Side-chain swaps in a nanobody against a Pirellulaceae phosphatase

The target was a phosphatase from Pirellulaceae, possibly a single domain of the full protein: MKRFFQHLYAKSIYWPSYVYNWTMIRRLKWWRWYDEIDPHVFVGAVPSRKMAVDLAESGIKGVINTCHEYEGPLDVYKEHGVEQLYLPTVDFTPPSVEDIDEGVCFIEKFVAQEKDVYVHCKAGRARSATIVLCWLMKAKDMSPEQAQVYLLEKRRQVLATLYRRPVVQAYYRRLQETAKT

The starting binder was a 125-residue nanobody, numbered sequentially rather than by an antibody scheme: DVQLVESGGGLVQAGGSLRLSCAASGFNFRLNHMYWGRQAPGKGREWVSGIEGISGDTAYASSVKGRFTISRDNAKNTLYLQMNNLKPEDTALYYCAKVRKYGSSGDLDDSSFYWGQGTQVTVSS

A model of the two together, with the target as the first chain:
Amino acid sequence: MKRFFQHLYAKSIYWPSYVYNWTMIRRLKWWRWYDEIDPHVFVGAVPSRKMAVDLAESGIKGVINTCHEYEGPLDVYKEHGVEQLYLPTVDFTPPSVEDIDEGVCFIEKFVAQEKDVYVHCKAGRARSATIVLCWLMKAKDMSPEQAQVYLLEKRRQVLATLYRRPVVQAYYRRLQETAKT
Amino acid sequence: DVQLVESGGGLVQAGGSLRLSCAASGFNFRLNHMYWGRQAPGKGREWVSGIEGISGDTAYASSVKGRFTISRDNAKNTLYLQMNNLKPEDTALYYCAKVRKYGSSGDLDDSSFYWGQGTQVTVSS
Repeated sequence: MKRFFQHLYAKSIYWPSYVYNWTMIRRLKWWRWYDEIDPHVFVGAVPSRKMAVDLAESGIKGVINTCHEYEGPLDVYKEHGVEQLYLPTVDFTPPSVEDIDEGVCFIEKFVAQEKDVYVHCKAGRARSATIVLCWLMKAKDMSPEQAQVYLLEKRRQVLATLYRRPVVQAYYRRLQETAKT
Repeated sequence: DVQLVESGGGLVQAGGSLRLSCAASGFNFRLNHMYWGRQAPGKGREWVSGIEGISGDTAYASSVKGRFTISRDNAKNTLYLQMNNLKPEDTALYYCAKVRKYGSSGDLDDSSFYWGQGTQVTVSS
């Protein structure tokens, strides 16, 4: 009887503290607005105007915007010397192979200059992540499966199935054909 | 190369205060989320506090909430931990950290972070 009440009391103390700690760990590990994927390469959700200023002041020099629904705060970017590549992609659809190639080249340009690039869609989970997944395949000589795992280790919010999309497979095939010379 | 160098530890009496510092280099500090962890003698490393990059949002372990304050100075690339009302249970090696990768289970193991060398905090009763 006494031991049962001590156990119940211990559980009630642990449950509120456990839930708080788990929620804070989960927030800090799983649900961020953006994440660094690789040196100089960031993936995230659509920035507000204030966040766009903060990104620019923090050293972001290039932005890839994949939102068909939003052209971006172009005035902010111009004022701060930020170059935006606009690759409008309808929400819930993948970028074209041509847009992926253009996005990958844009990332390569900034990384080669040791300048930071921010790649975004609405939520930073699919459209933007597809471009960065393909960049990983090229830059790090990864298969679609390897790039998918790498990306998920950096941003858990990314859709786990991007590597299977026909456009990703087609881009990978293009990379392999180019390497044959 | 990511480098994290902690300082400001020492011996303090219970109820006292300390301010830890972490000098960061080799990455874009302002854009990165930063963390404090600690390891008590004979125990595993535990998460203490975190601060998000752009938003500056903070989070704390329940054992330190209301007593510890995480902050950052982006101009100096420095992370801080203000520790007030220190208790003997706070005795540990304190580490500053940056995420390296997230594990599938969400564990806070050594492989998930770049850690500094640590700074010792000892709280006497």

The site on the target combined a hydrophobic patch around Y34, F42 and I60 with charged residues, including R32, D35, E36 and the stretch from E153 to R156. All structures and binding outcomes described here were computed, not measured. Each mutant was compared with the baseline, the best design up to that point.

In the computational screen, H33D in CDR1 was predicted to strengthen binding. The histidine had rested against target R32 and Y34, whereas the aspartate formed a salt bridge with R32. The binder shifted and its I54 lost a backbone hydrogen bond to target Y34, but the charge pairing apparently outweighed that loss. This mutant became the baseline.

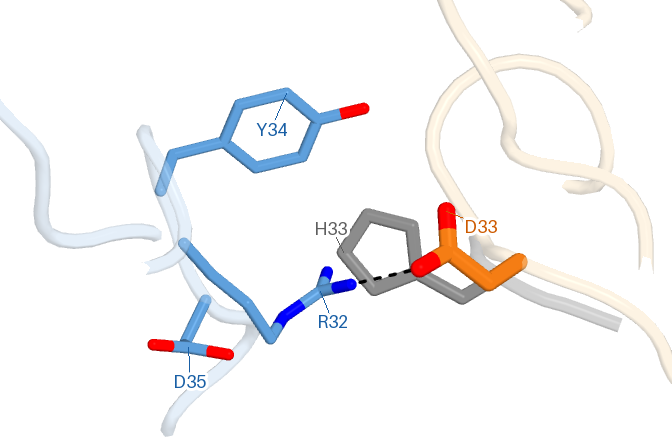
H33D beside target R32, Y34 and D35, with the old side chain in gray, the new one in orange and target residues in blue. These views use one predicted model apiece and draw its polar contacts as dashes; a bond that most other predictions lack is treated as absent in the text.

When it came to D57L in CDR2 with Y102L in CDR3, predicted binding got far worse. Binder D57 had lacked a steady contact, while Y102 had lain against target K154 and R156 and bonded backbone to backbone with E153. The mutant could not be placed reliably and was dropped. Losing the aromatic ring was a plausible cause, although the swaps were not tested separately.

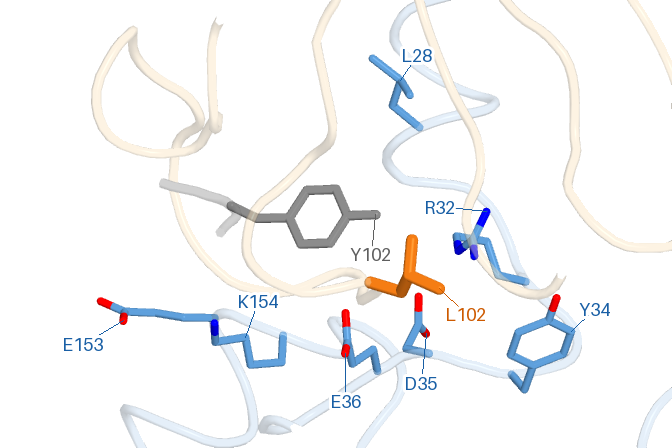
Y102L laid onto the earlier design's pose, near target R32, D35, E153 and K154.

Within the binder, L31W in CDR1 and G50V in CDR2 together sharply decreased predicted affinity. L31 had nestled among target Y34, F42, S58 and I60, while G50 had no stable partner. No dependable pose emerged, and neither swap was kept. Tryptophan may have been too bulky for the patch, or valine may have strained CDR2.

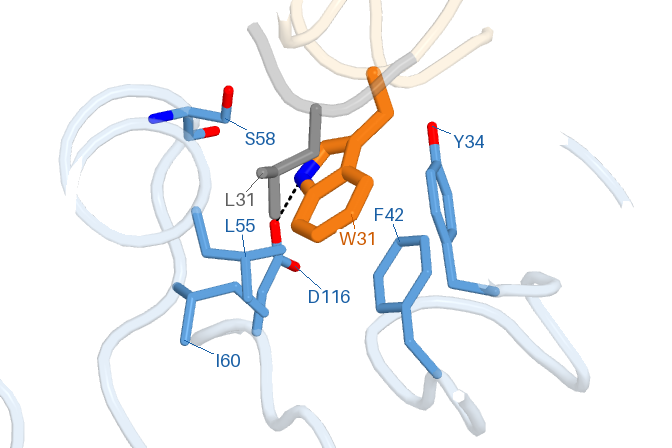
L31W among target Y34, F42, L55, S58 and I60.

With R30K and D33N in place in CDR1, the nanobody was expected to bind less well. R30 had made a salt bridge with target E57 and a hydrogen bond to S58, but the shorter lysine merely touched S58. Neutral N33 lost the salt bridge to target R32, and the pose moved. Either loss could have mattered, and the baseline stood.

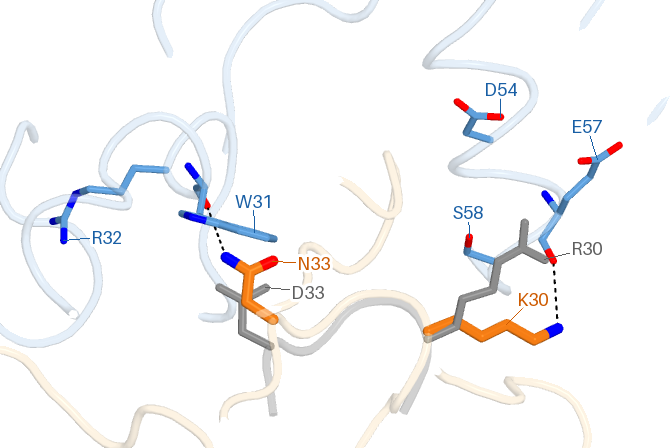
R30K and D33N with target R32, E57 and S58.

Applied to the baseline, V99R in CDR3 was predicted to benefit binding. Valine had made no lasting contact, whereas the longer arginine hydrogen-bonded to the backbone of target L28. The binder also repositioned, letting its Y102 lie against target D35 and hydrogen-bond to it, so part of the gain may have been indirect. The swap was carried forward.

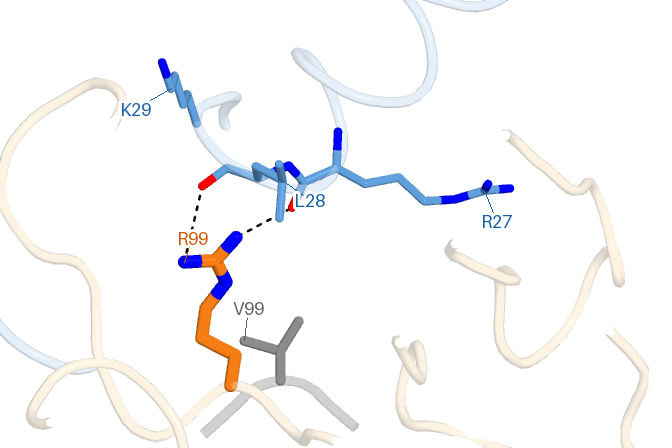
V99R beside target R27, L28 and K29.

The R100L mutant was about level with the baseline in modelled binding. This CDR3 position hydrogen-bonded to target K154 through its backbone, and leucine preserved that bond despite a shift in pose. A main-chain contact can survive a very different side chain, which probably explained the tolerance. R100 was retained.

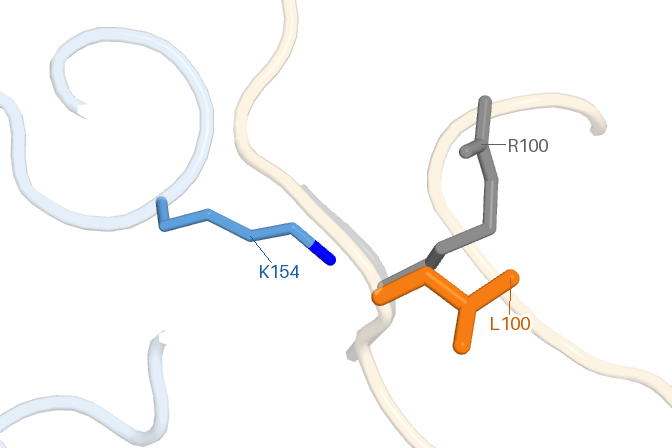
R100L next to target K154.

In the screen, I54Y with A59S, both in CDR2, was predicted to leave binding essentially unchanged. Tyrosine kept isoleucine's contacts with target Y34 and D54, reached M51 and hydrogen-bonded to D54, while serine gave up alanine's contact with target M24. As the pose adjusted, binder L31 met target L55 and binder N32 lost a hydrogen bond to target E36. Gains and losses may have cancelled, and neither swap was adopted.

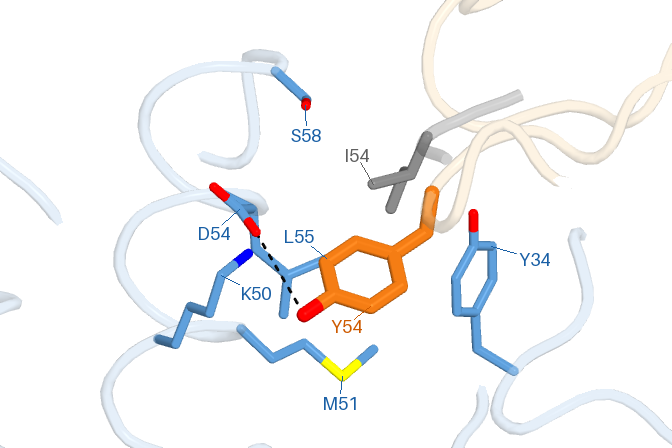
I54Y with target Y34, M51, D54 and L55.

As for N28L in CDR1 with Y102E, computed binding became much worse. Binder N28 had hydrogen-bonded to target D116 and the backbone of S58, which a leucine side chain cannot do. Glutamate at 102 would have replaced a ring with a negative charge near target D35. Either could have hurt, but the mutant had no trustworthy pose to inspect and was set aside.

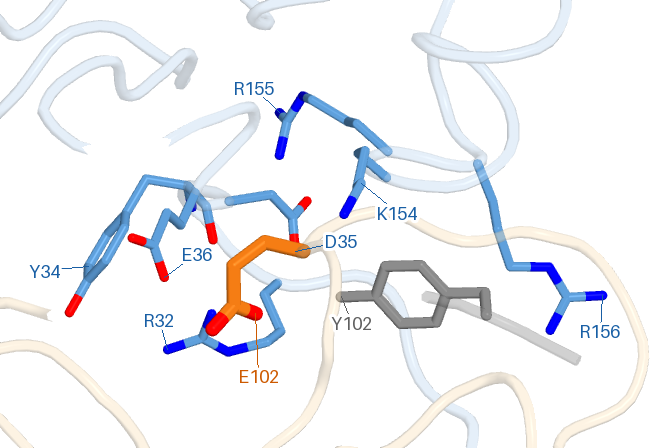
Y102E laid onto the earlier design's pose, near target D35, E36, K154 and R156.

The R99Q swap lowered the binder's predicted affinity. Glutamine hydrogen-bonded to target R32 in place of the L28 backbone, and in the altered pose binder Y102 no longer pressed against target D35. Arginine's reach or charge may have held CDR3 in a better arrangement, and R99 stayed.

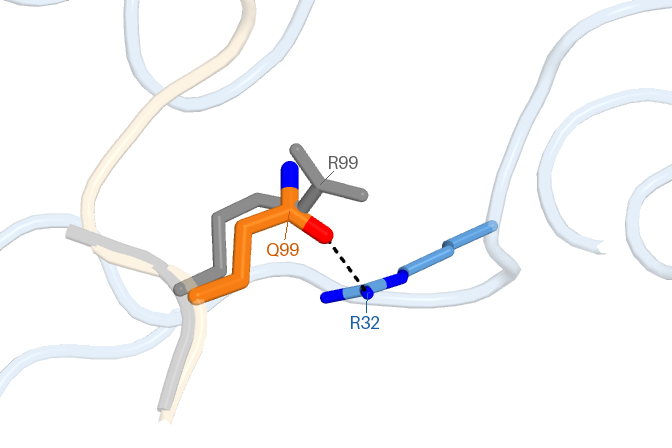
R99Q near target R32, with the old binder laid onto the new pose.

With I54L in CDR2 and G103S in CDR3, the nanobody was expected to bind better. Leucine added target M51 to the packing that isoleucine had made with Y34 and D54. Glycine had only grazed target R156, whereas S103 formed a backbone hydrogen bond to it. Binder E52 also gained a salt bridge with target R32. The credit could not be divided between the swaps, and both entered the baseline.

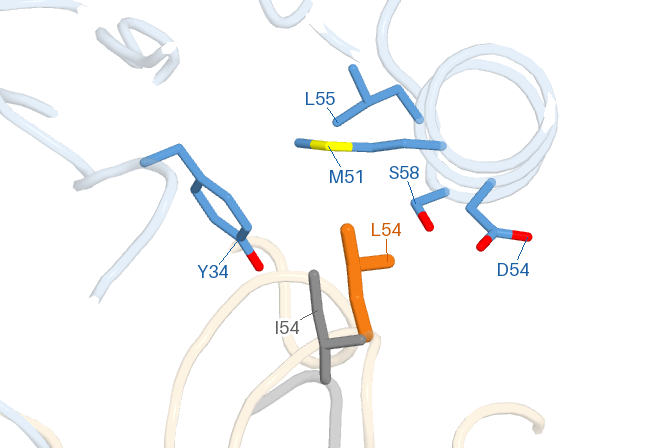
I54L beside target Y34, M51 and D54.

Applied to this new baseline, L54Y was predicted to be detrimental to binding. Tyrosine touched target Y34, M51 and D54, as leucine had, and added a hydrogen bond to D54. However, the pose shifted, bringing binder N28 against target F42 and costing binder Y102 its packing with target D35. Accommodating the larger ring may have cost more than the new bond returned, and L54 remained.

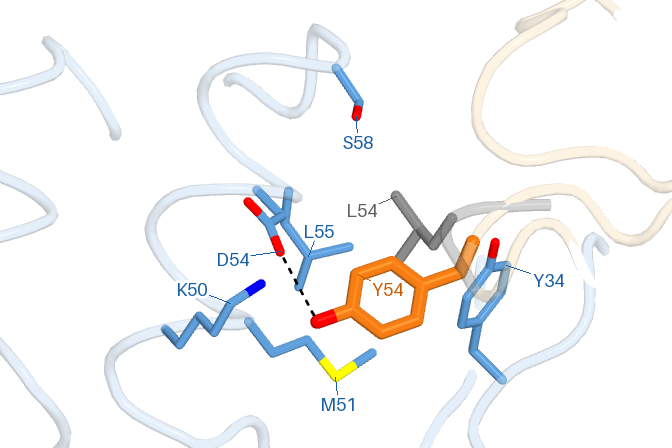
L54Y with target Y34, K50, M51 and D54.

The S105K mutant was much the same as the baseline in predicted binding. Neither serine nor lysine engaged the target steadily from this CDR3 position, so the added charge seemingly had little to act on. Binder L54 lost contact with target M51 without evident penalty. The swap was not kept.

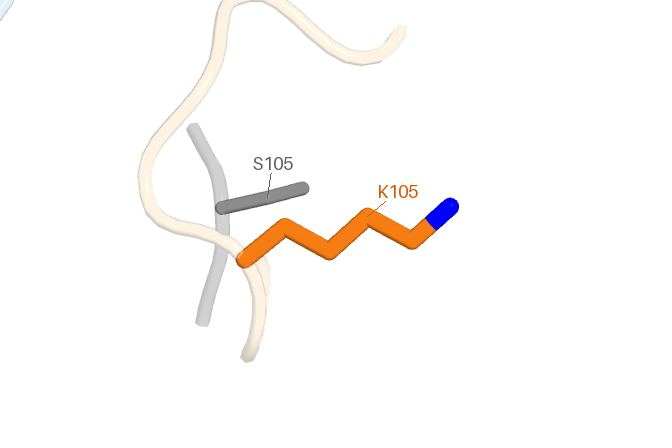
S105K, with no target residue close enough to be drawn.

In the screen, Y102F was predicted to weaken binding. Phenylalanine preserved the backbone bond with target E153 and the packing against K154 and R156, but without the hydroxyl it lost both the hydrogen bond and the packing with D35. The pose changed, and the salt bridge from binder E52 to target R32 disappeared. This suggested that the hydroxyl helped seat the binder, and tyrosine was retained.

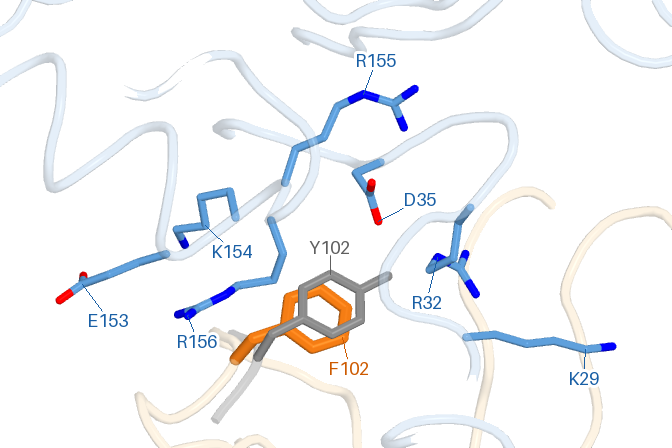
Y102F among target R32, D35, E153, K154 and R156.

When it came to E52N in CDR2, modelled binding got far worse. The shorter, uncharged asparagine lost glutamate's salt bridge with target R32 and found no steady replacement. A new contact between binder L108 and target I25 did not compensate, pointing to the value of an acid within reach of that arginine. The baseline kept E52.

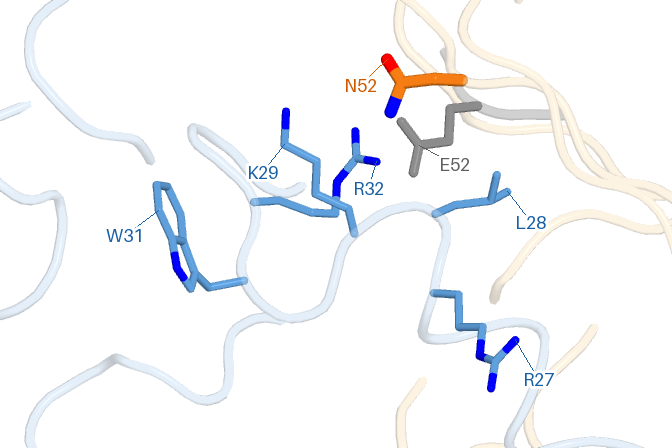
E52N near target R27, W31 and R32.

Together, R30Y in CDR1 and K101F in CDR3 greatly decreased predicted affinity. R30 had hydrogen-bonded to target S58, and K101 had lain against target E153. Each swap replaced a flexible, positive side chain with an aromatic ring near acidic target residues, possibly a poor match. With no reliable pose, the cause remained unresolved, and both were discarded.

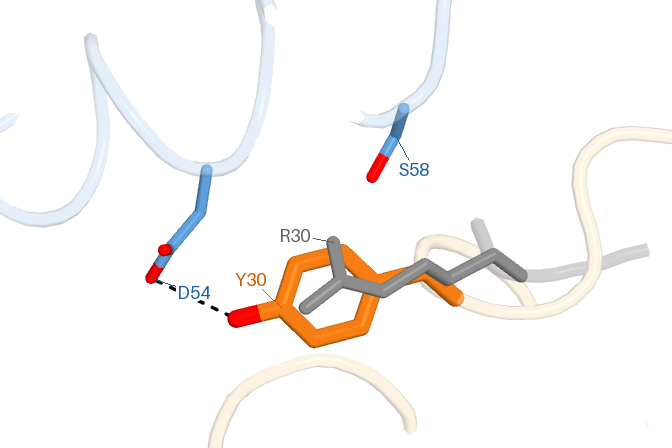
R30Y beside target D54 and S58.

The best design overall carried H33D, I54L, V99R and G103S. It had a confidently modelled interface and was predicted to bind far better than the start: DVQLVESGGGLVQAGGSLRLSCAASGFNFRLNDMYWGRQAPGKGREWVSGIEGLSGDTAYASSVKGRFTISRDNAKNTLYLQMNNLKPEDTALYYCAKRRKYSSSGDLDDSSFYWGQGTQVTVSS

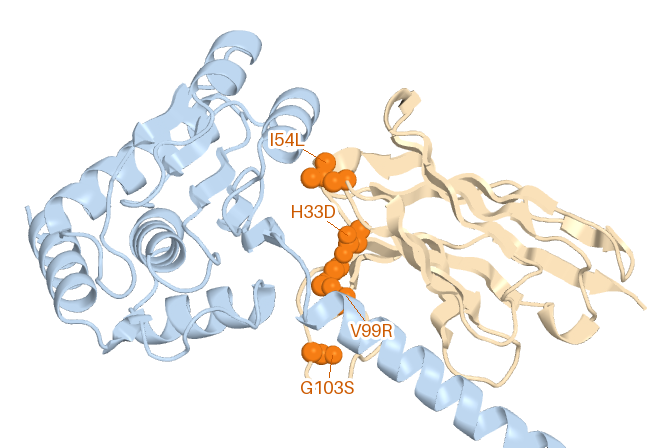
The final complex, with the target in pale blue, the binder in pale orange and side chains that differ from the start as orange spheres.

Against this target, the predictions favored acidic side chains at binder positions 33 and 52, both paired with target R32. They favored tyrosine at 102, with its ring against target K154 and R156 and its hydroxyl available to D35. Leucine at 31 covered the hydrophobic patch, and leucine at 54 outperformed tyrosine. Arginine at 99 beat valine and glutamine, although it showed no steady target contact in the final model, leaving its role uncertain. Around these positions, binder N28, R30 and K98 supplied polar contacts, while 100 and 103 bonded through their backbones.

Binder positions 100 and 105 tolerated the swaps tried. The predictions argued against removing the acid at 52 or the hydroxyl at 102. They also disfavored leucine at 28 and bulky aromatics at 30, 31 and 101, though that evidence came only from paired swaps.